Side-chain substitutions in a nanobody modelled against a bacterial ribonuclease P protein

The target is the ribonuclease P protein component from Bacteria candidate phyla, possibly a single domain of it: MLKKVNRLTSKFEFNITRKYGIKHVGSFVTVYSLKPTNYIGSVKVGVVVSNRVYPKAAKRNYFKRVLRENIRNAIKEIDENKVKNLWIVVQARQEIIGRTYEEISADIIKILQKIFIAN

The starting binder is a nanobody (VHH) of 125 residues: DVQLVESGGGLVNPGGSLRLSCAASGRPISSIGMGWFRQAPGKEREFVVAIYGSGATIDAVSLEGRFTISRDNAKNTVYLQINSLRPEDTAVYYCASSPKPSLAGLLRERRYDYWGQGTLVTVSS

Co-folded model of the target and the binder:
Amino acid sequence: MLKKVNRLTSKFEFNITRKYGIKHVGSFVTVYSLKPTNYIGSVKVGVVVSNRVYPKAAKRNYFKRVLRENIRNAIKEIDENKVKNLWIVVQARQEIIGRTYEEISADIIKILQKIFIAN
Amino acid sequence: DVQLVESGGGLVNPGGSLRLSCAASGRPISSIGMGWFRQAPGKEREFVVAIYGSGATIDAVSLEGRFTISRDNAKNTVYLQINSLRPEDTAVYYCASSPKPSLAGLLRERRYDYWGQGTLVTVSS
């Protein structure tokens, strides 16, 4: 579970991050990253799994948990204190359907590694 | 419980390629994480690439995709393919195993329990 301080919580934050952030397209996810001009603080992360990816809520919740776990592990392992003032949205692509936990994890971690190390 | 023996190091010319091998015993490599690290003279040991699970891999982004891991489960052996060798790739290369990592955890040296003795790769000028 992501710590409360590391969560995007508002529709505004999600919308701005997706609209103005740098887009990184993976095989199974798209990741948007934004350094908002007036945000000072810890990295904030949100996840999106739309009805168009999967209509059943239980499966969408599974994918959300997978995405959040990968982000939590990445913050912990890749860059515990290197990212600041950054908002990230991880959005599932339809290609995520039928992929194993490990395949999804590899896709996310590769993109997050680029974001956290470059920052 | 896991023993790891690297081989295949040596002297190579810049721009060349080299394949390192790591023979494992004690546990099936399909059930654990396997990774490659390297240590250049005077520098800290750094992550290169790892493989786990159904064959998922993760590599160090800074190495620009020049390093590829593969495995042969029947021979219980992992390989490191190094392409477009540069003088800065000169290092001792280590194979390591991790019993139950997250994929993000495979990037961290401290998550690996067993290590080989290393094999030296020297890239000449």

The site is a helical surface of the target, with the acidic Glu77 and Glu102, the nonpolar Ala74, Ile78, Ala106 and Ile109, and the polar Ser105 and Gln113. The starting binder meets Glu102 with CDR2 and Glu77 with CDR3, while its Asp59 and framework Val61 form backbone hydrogen bonds to target Gln113. Numbering is sequential along each chain and follows no antibody scheme.

Nothing here is measured in a laboratory: the structures are predictions, and each effect is judged from the computed interface. Each step is compared with the parent, the best design up to that point.

The first step changes binder Gly105 to Asn in CDR3, and the design ranks worse. Glycine only grazes target Glu77, whereas the new amide hydrogen-bonds to it. However, binder Ser54 loses a hydrogen bond to target Glu102, so accommodating the larger residue may disturb the fit elsewhere. The parent stays.

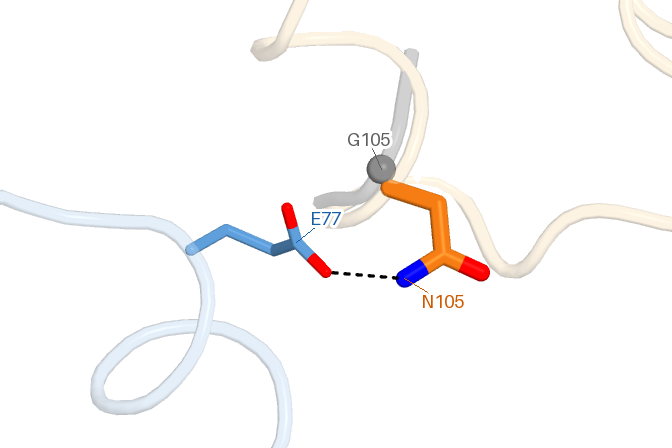
Binder Gly105 to Asn beside target Glu77, with the old side chain gray, the new one orange and target residues blue. In every panel, a dashed line is a polar contact in that particular model; the description keeps to bonds found in a majority of the models.

Gly53 to Ser in CDR2, together with Arg108 to Leu in CDR3, gives a large predicted loss. In the parent, Gly53 lies at the fringe of target Glu102, and Arg108 rests against target Glu77 and hydrogen-bonds to its backbone. The model cannot place the variant reliably. Leucine lacks both the charge and the side-chain donors of arginine, a plausible cost, but the serine may also contribute. Neither is kept.

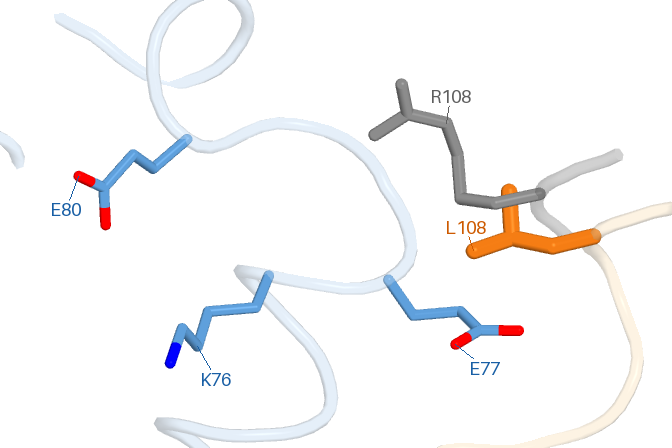
Binder Arg108 to Leu, with target Lys76, Glu77 and Glu80.

With Ile58 to Asn in CDR2, the binder is far less likely to bind, by the model. Isoleucine makes a nonpolar contact with target Ile109, and with asparagine no dependable binding arrangement emerges. An amide is probably a poor substitute for a branched side chain against this hydrocarbon surface. The substitution is dropped.

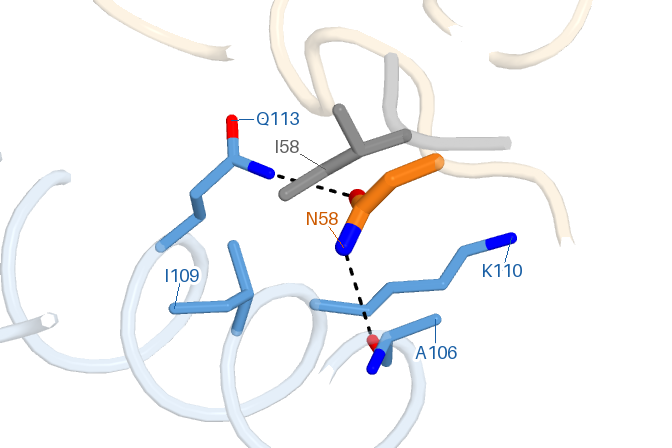
Binder Ile58 to Asn, with target Ala106, Ile109, Lys110 and Gln113.

The next step combines Tyr52 to Ile in CDR2 with Ala104 to Arg in CDR3, and the modelled interface deteriorates sharply. Tyr52 has only a marginal contact with target Glu102, but Ala104 nestles among target Asn73, Ala74, Glu77 and Ile109. The variant's position on the target is uncertain. Arginine may be too long for the space the methyl group fills, even with an acid nearby, although the pair is not separated. Both are discarded.

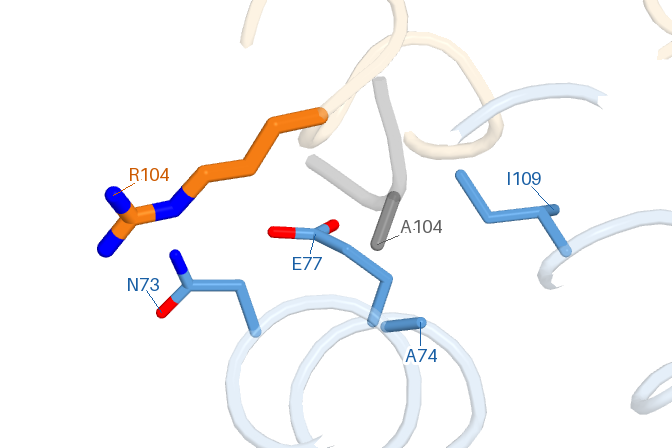
Binder Ala104 to Arg, with target Asn73, Ala74, Glu77 and Ile109.

Gly105 to Thr and Arg111 to Gly, both in CDR3, rank far worse. The parent brushes target Glu77 with Gly105 and forms a salt bridge to it with Arg111, while the variant yields no trustworthy complex. Removing the charged partner and adding a branched residue beside the same glutamate could each be harmful. The parent is unchanged.

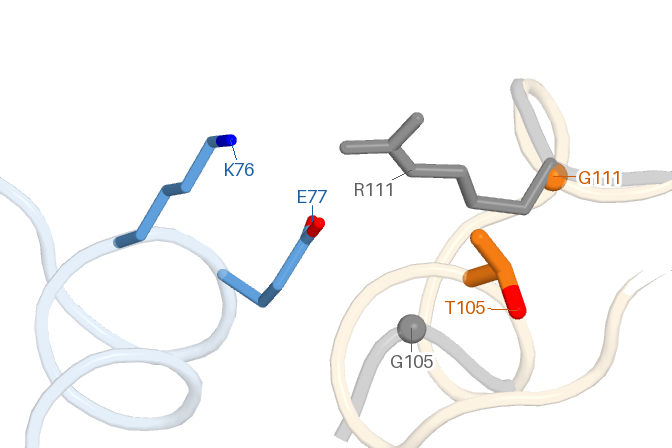
Binder Arg111 to Gly and Gly105 to Thr, overlaid on the parent's pose, with target Lys76 and Glu77.

A large predicted loss follows Ser54 to Arg in CDR2 with Ala104 to Leu in CDR3. Ser54 hydrogen-bonds to target Glu102 through both side chain and backbone, and Ala104 sits closely between the target helices. The model finds no convincing placement afterwards. Arginine may overshoot a glutamate that serine already reaches, and leucine may crowd position 104 as proposed for arginine there. Neither effect is isolated, and neither substitution is retained.

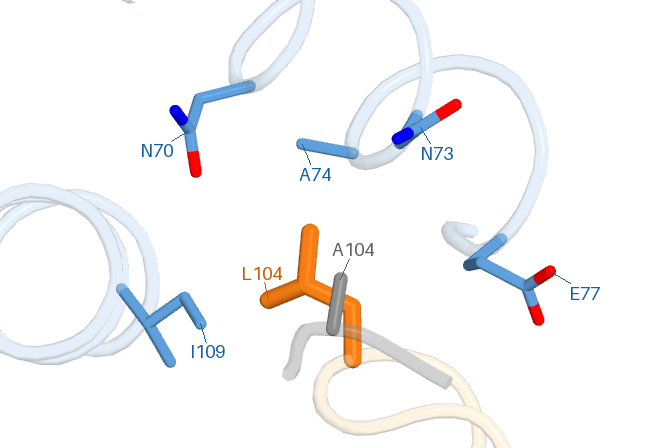
Binder Ala104 to Leu, with target Asn70, Asn73, Ala74, Glu77 and Ile109.

Ala56 to Val in CDR2 makes the design more likely to bind, by the model. Both residues lie against target Glu102, but valine offers more surface to the aliphatic part of that side chain. Binder Leu107 also gains contact with target Ile109, while Ser54 gives up its backbone hydrogen bond to Glu102. Better nonpolar contact appears to outweigh that loss, and Val56 enters the parent.

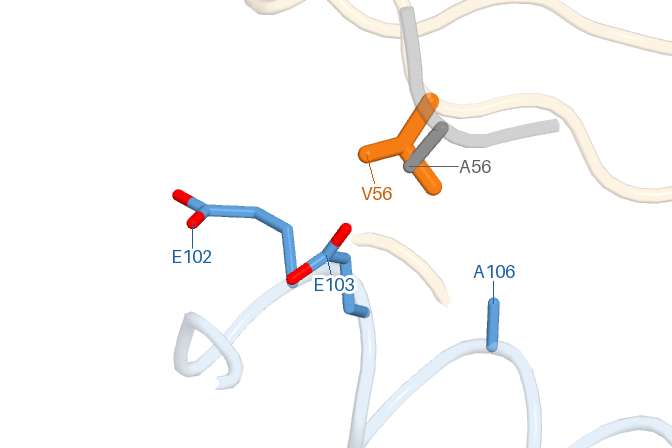
Binder Ala56 to Val, with target Glu102, Glu103 and Ala106.

Tyr52 to Ser in CDR2, paired with Gly105 to Ala in CDR3, produces a predicted gain. In the current parent the tyrosine leans on target Glu102, and serine replaces this contact with a hydrogen bond. Alanine turns a glancing approach to target Glu77 into direct packing. Binder Arg111 also settles against Glu77, while Leu107 loses contact with target Gln113. A short hydroxyl donor and an added methyl both seem suited to their glutamates, so the credit cannot be divided. Both are carried forward.

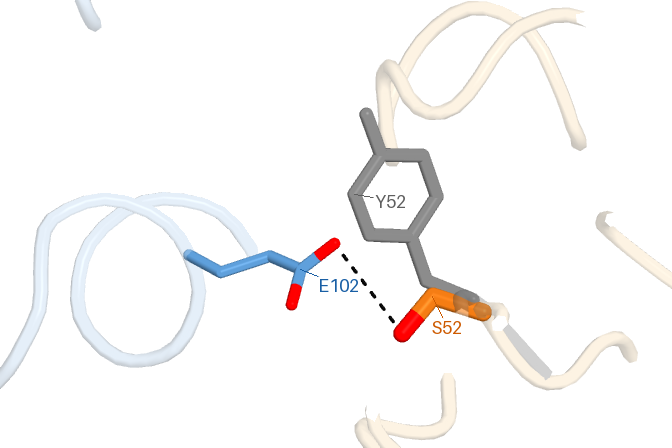
Binder Tyr52 to Ser beside target Glu102.

When Leu107 is changed to Phe in CDR3, the design ranks far worse. The ring keeps leucine's contacts with target Ile78 and Ile109 and reaches Gln113 as well, and binder Ala104 picks up target Asn73. Yet binder Asp59 and Val61 lose their backbone hydrogen bonds to Gln113, and Val61 leaves target Lys110. The bulkier ring probably disrupts this neighbouring anchor, at a cost that its extra contact does not repay. Leu107 stays.

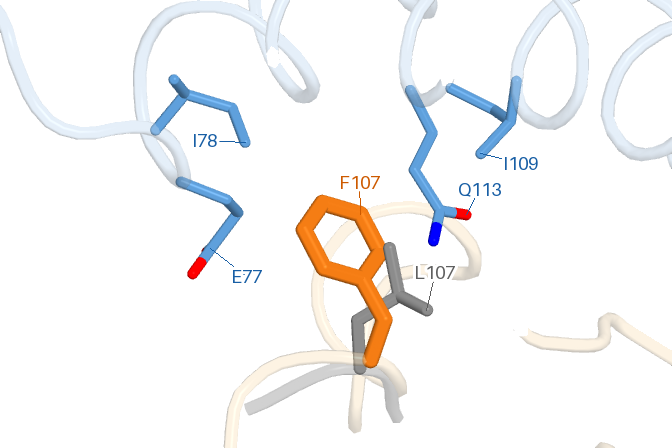
Binder Leu107 to Phe, with target Glu77, Ile78, Ile109 and Gln113.

Ala105 to Val in CDR3 causes a steep deterioration of the modelled interface. Valine still touches target Glu77, but binder Leu103 loses target Ile109, and Arg108 loses a hydrogen bond to the backbone of target Ile78. Binder Ile58, which in this parent sits against target Ala106, shifts to Ile109. Together with the asparagine and threonine variants, this suggests that position 105 has room for little more than a methyl. Alanine is retained.

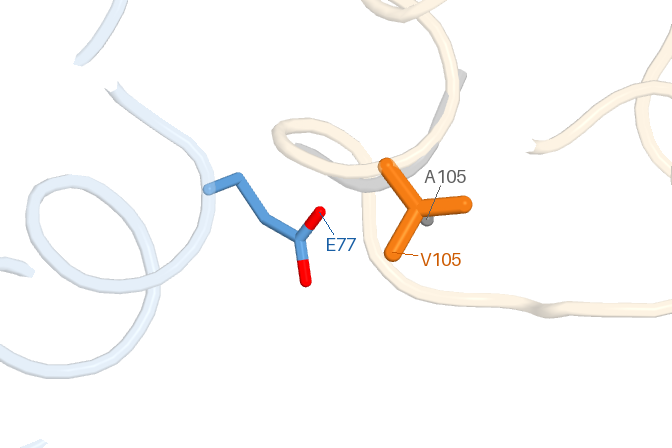
Binder Ala105 to Val beside target Glu77.

Two CDR2 substitutions, Ser52 to Leu and Val56 to Phe, leave the design much less likely to bind, by the model. Leucine cannot reproduce the serine's hydrogen bond and hardly reaches target Glu102. Phenylalanine extends valine's contact with Glu102 to target Glu103 and Ala106. Binder Ile58 again moves from Ala106 to Ile109, and Leu107 regains target Gln113. The missing hydrogen bond, a ring beside acidic residues, or both could explain the result, and the pair is set aside.

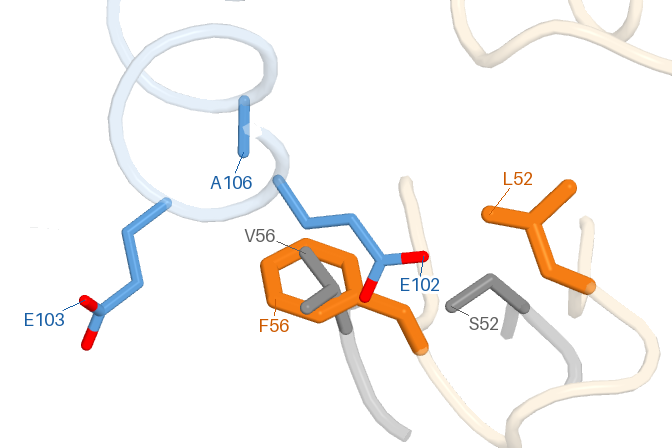
Binder Val56 to Phe and Ser52 to Leu, with target Glu102, Glu103 and Ala106.

Ile58 to Thr in CDR2 with Pro101 to Gly in CDR3 ranks about level with the parent. Threonine gives up the contact with target Ala106 and only skims Ile109 and Gln113. Glycine loses proline's faint contact with target Glu102, and binder Arg111 no longer lies closely against target Glu77. These losses do not explain the unchanged rank. Threonine shares isoleucine's branching at the beta carbon, which may be why it is tolerated here when asparagine was not. The parent stands.

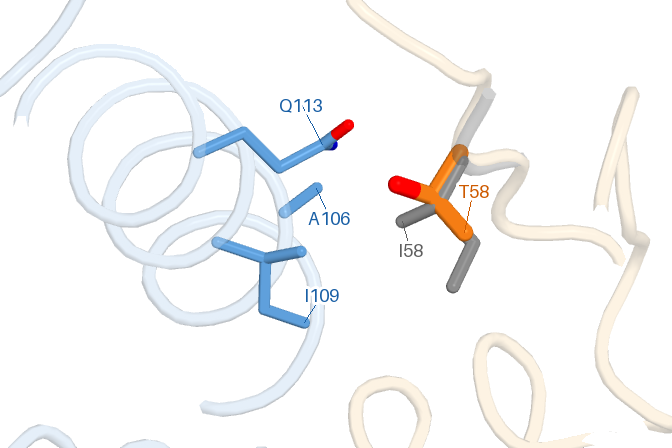
Binder Ile58 to Thr, with target Ala106, Ile109 and Gln113.

Leu103 to Ser and Arg108 to Val, both in CDR3, bring a heavy predicted loss. Leucine spans target Glu102, Ser105, Ala106 and Ile109, whereas serine reaches only Ser105, albeit with a hydrogen bond. Valine stays against target Glu77 but lacks arginine's hydrogen bonds to the backbone of Glu77 and Ile78. Binder Ala105 also loses Glu77, while Leu107 gains target Gln113. Reduced nonpolar cover and lost backbone bonding are both likely costs, and neither substitution is adopted.

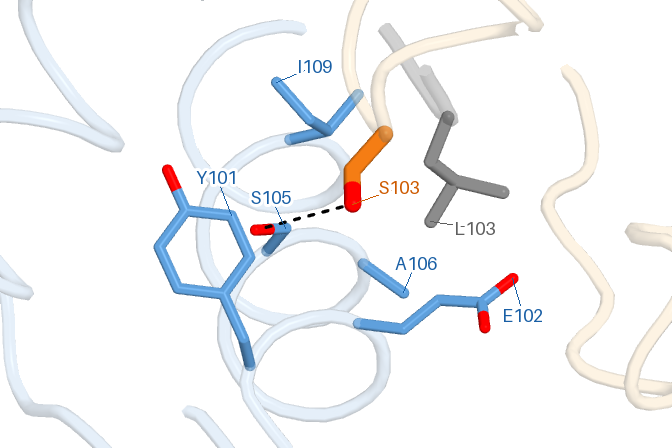
Binder Leu103 to Ser, with target Tyr101, Glu102, Ser105, Ala106 and Ile109.

With Ile58 to Val in CDR2 and Pro101 to Val in CDR3, the modelled interface improves. Position 58 exchanges target Ala106 for Ile109, and binder Leu107 gains target Gln113. Val101 makes no lasting contact, where proline grazed target Glu102. The shorter, still branched and nonpolar residue may fit better at 58, but replacing proline could also help by relaxing the loop. Both valines join the parent.

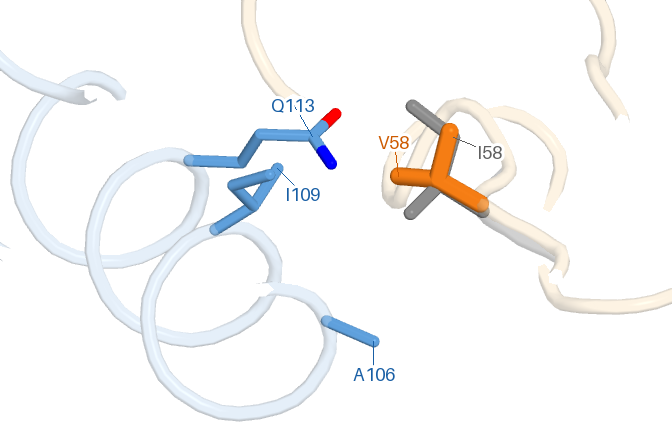
Binder Ile58 to Val, with target Ala106, Ile109 and Gln113.

Ile32 to Leu and Met34 to Thr in CDR1 cause no appreciable predicted change. Neither position contacts the target consistently before or after substitution, which probably accounts for the tolerance. They are not carried forward.

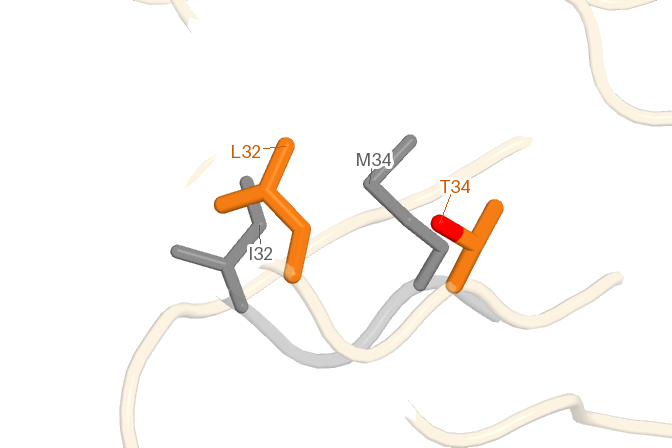
Binder Ile32 to Leu and Met34 to Thr, with no target residue near enough to draw.

After Ser31 to Thr in CDR1 and Lys100 to Ala in CDR3, the design ranks much the same. Old and new residues alike lack a persistent target contact, so the lysine's charge appears to add little to this interface. The parent is kept.

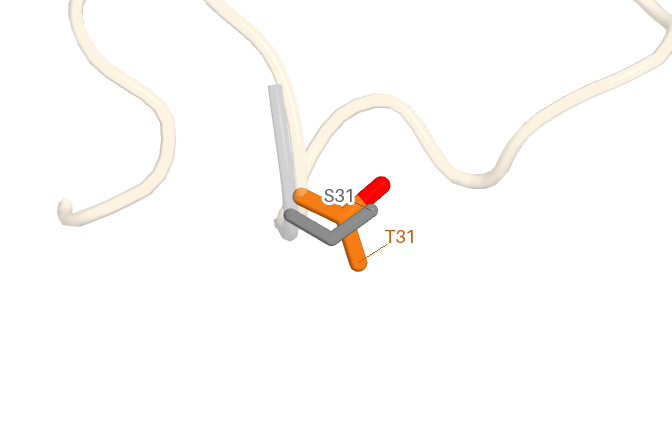
Binder Ser31 to Thr, with no target residue near enough to draw.

The best design overall carries Tyr52 to Ser, Ala56 to Val, Ile58 to Val, Pro101 to Val and Gly105 to Ala. It ranks far better than the start, and its interface is predicted with confidence.

Its sequence is: DVQLVESGGGLVNPGGSLRLSCAASGRPISSIGMGWFRQAPGKEREFVVAISGSGVTVDAVSLEGRFTISRDNAKNTVYLQINSLRPEDTAVYYCASSPKVSLAALLRERRYDYWGQGTLVTVSS

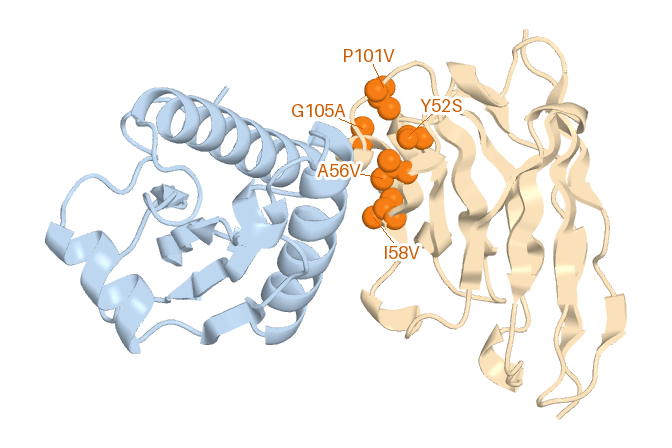
The final complex, with the target pale blue, the binder pale orange and side chains that differ from the start as orange spheres.

Against this target, the predictions favor compact side chains around a nonpolar centre, with polar contacts on either side. At target Glu102 they favor short hydroxyl donors, binder Ser52 and Ser54, with Val56 alongside. Over target Ile78, Ala106 and Ile109 they favor the aliphatic Val58, Leu103 and Leu107. Near target Glu77 they favor alanine at binder positions 104 and 105, with Arg111 supplying a salt bridge and Arg108 bonding to the backbone of target Ile78. The backbone hydrogen bonds from binder Asp59 and Val61 to target Gln113 appear worth preserving, while the tested CDR1 positions and Lys100 seem to matter little.

The clearest substitutions to avoid, each tested alone, are Asn at binder position 58, Asn or Val at 105, and Phe at 107. Paired substitutions also argue, less directly, against bulk at 54, 56 and 104, aliphatic residues at 52, shrinking Leu103, and removing either interface arginine. In these models, an added contact tends not to help when it displaces the contacts around it.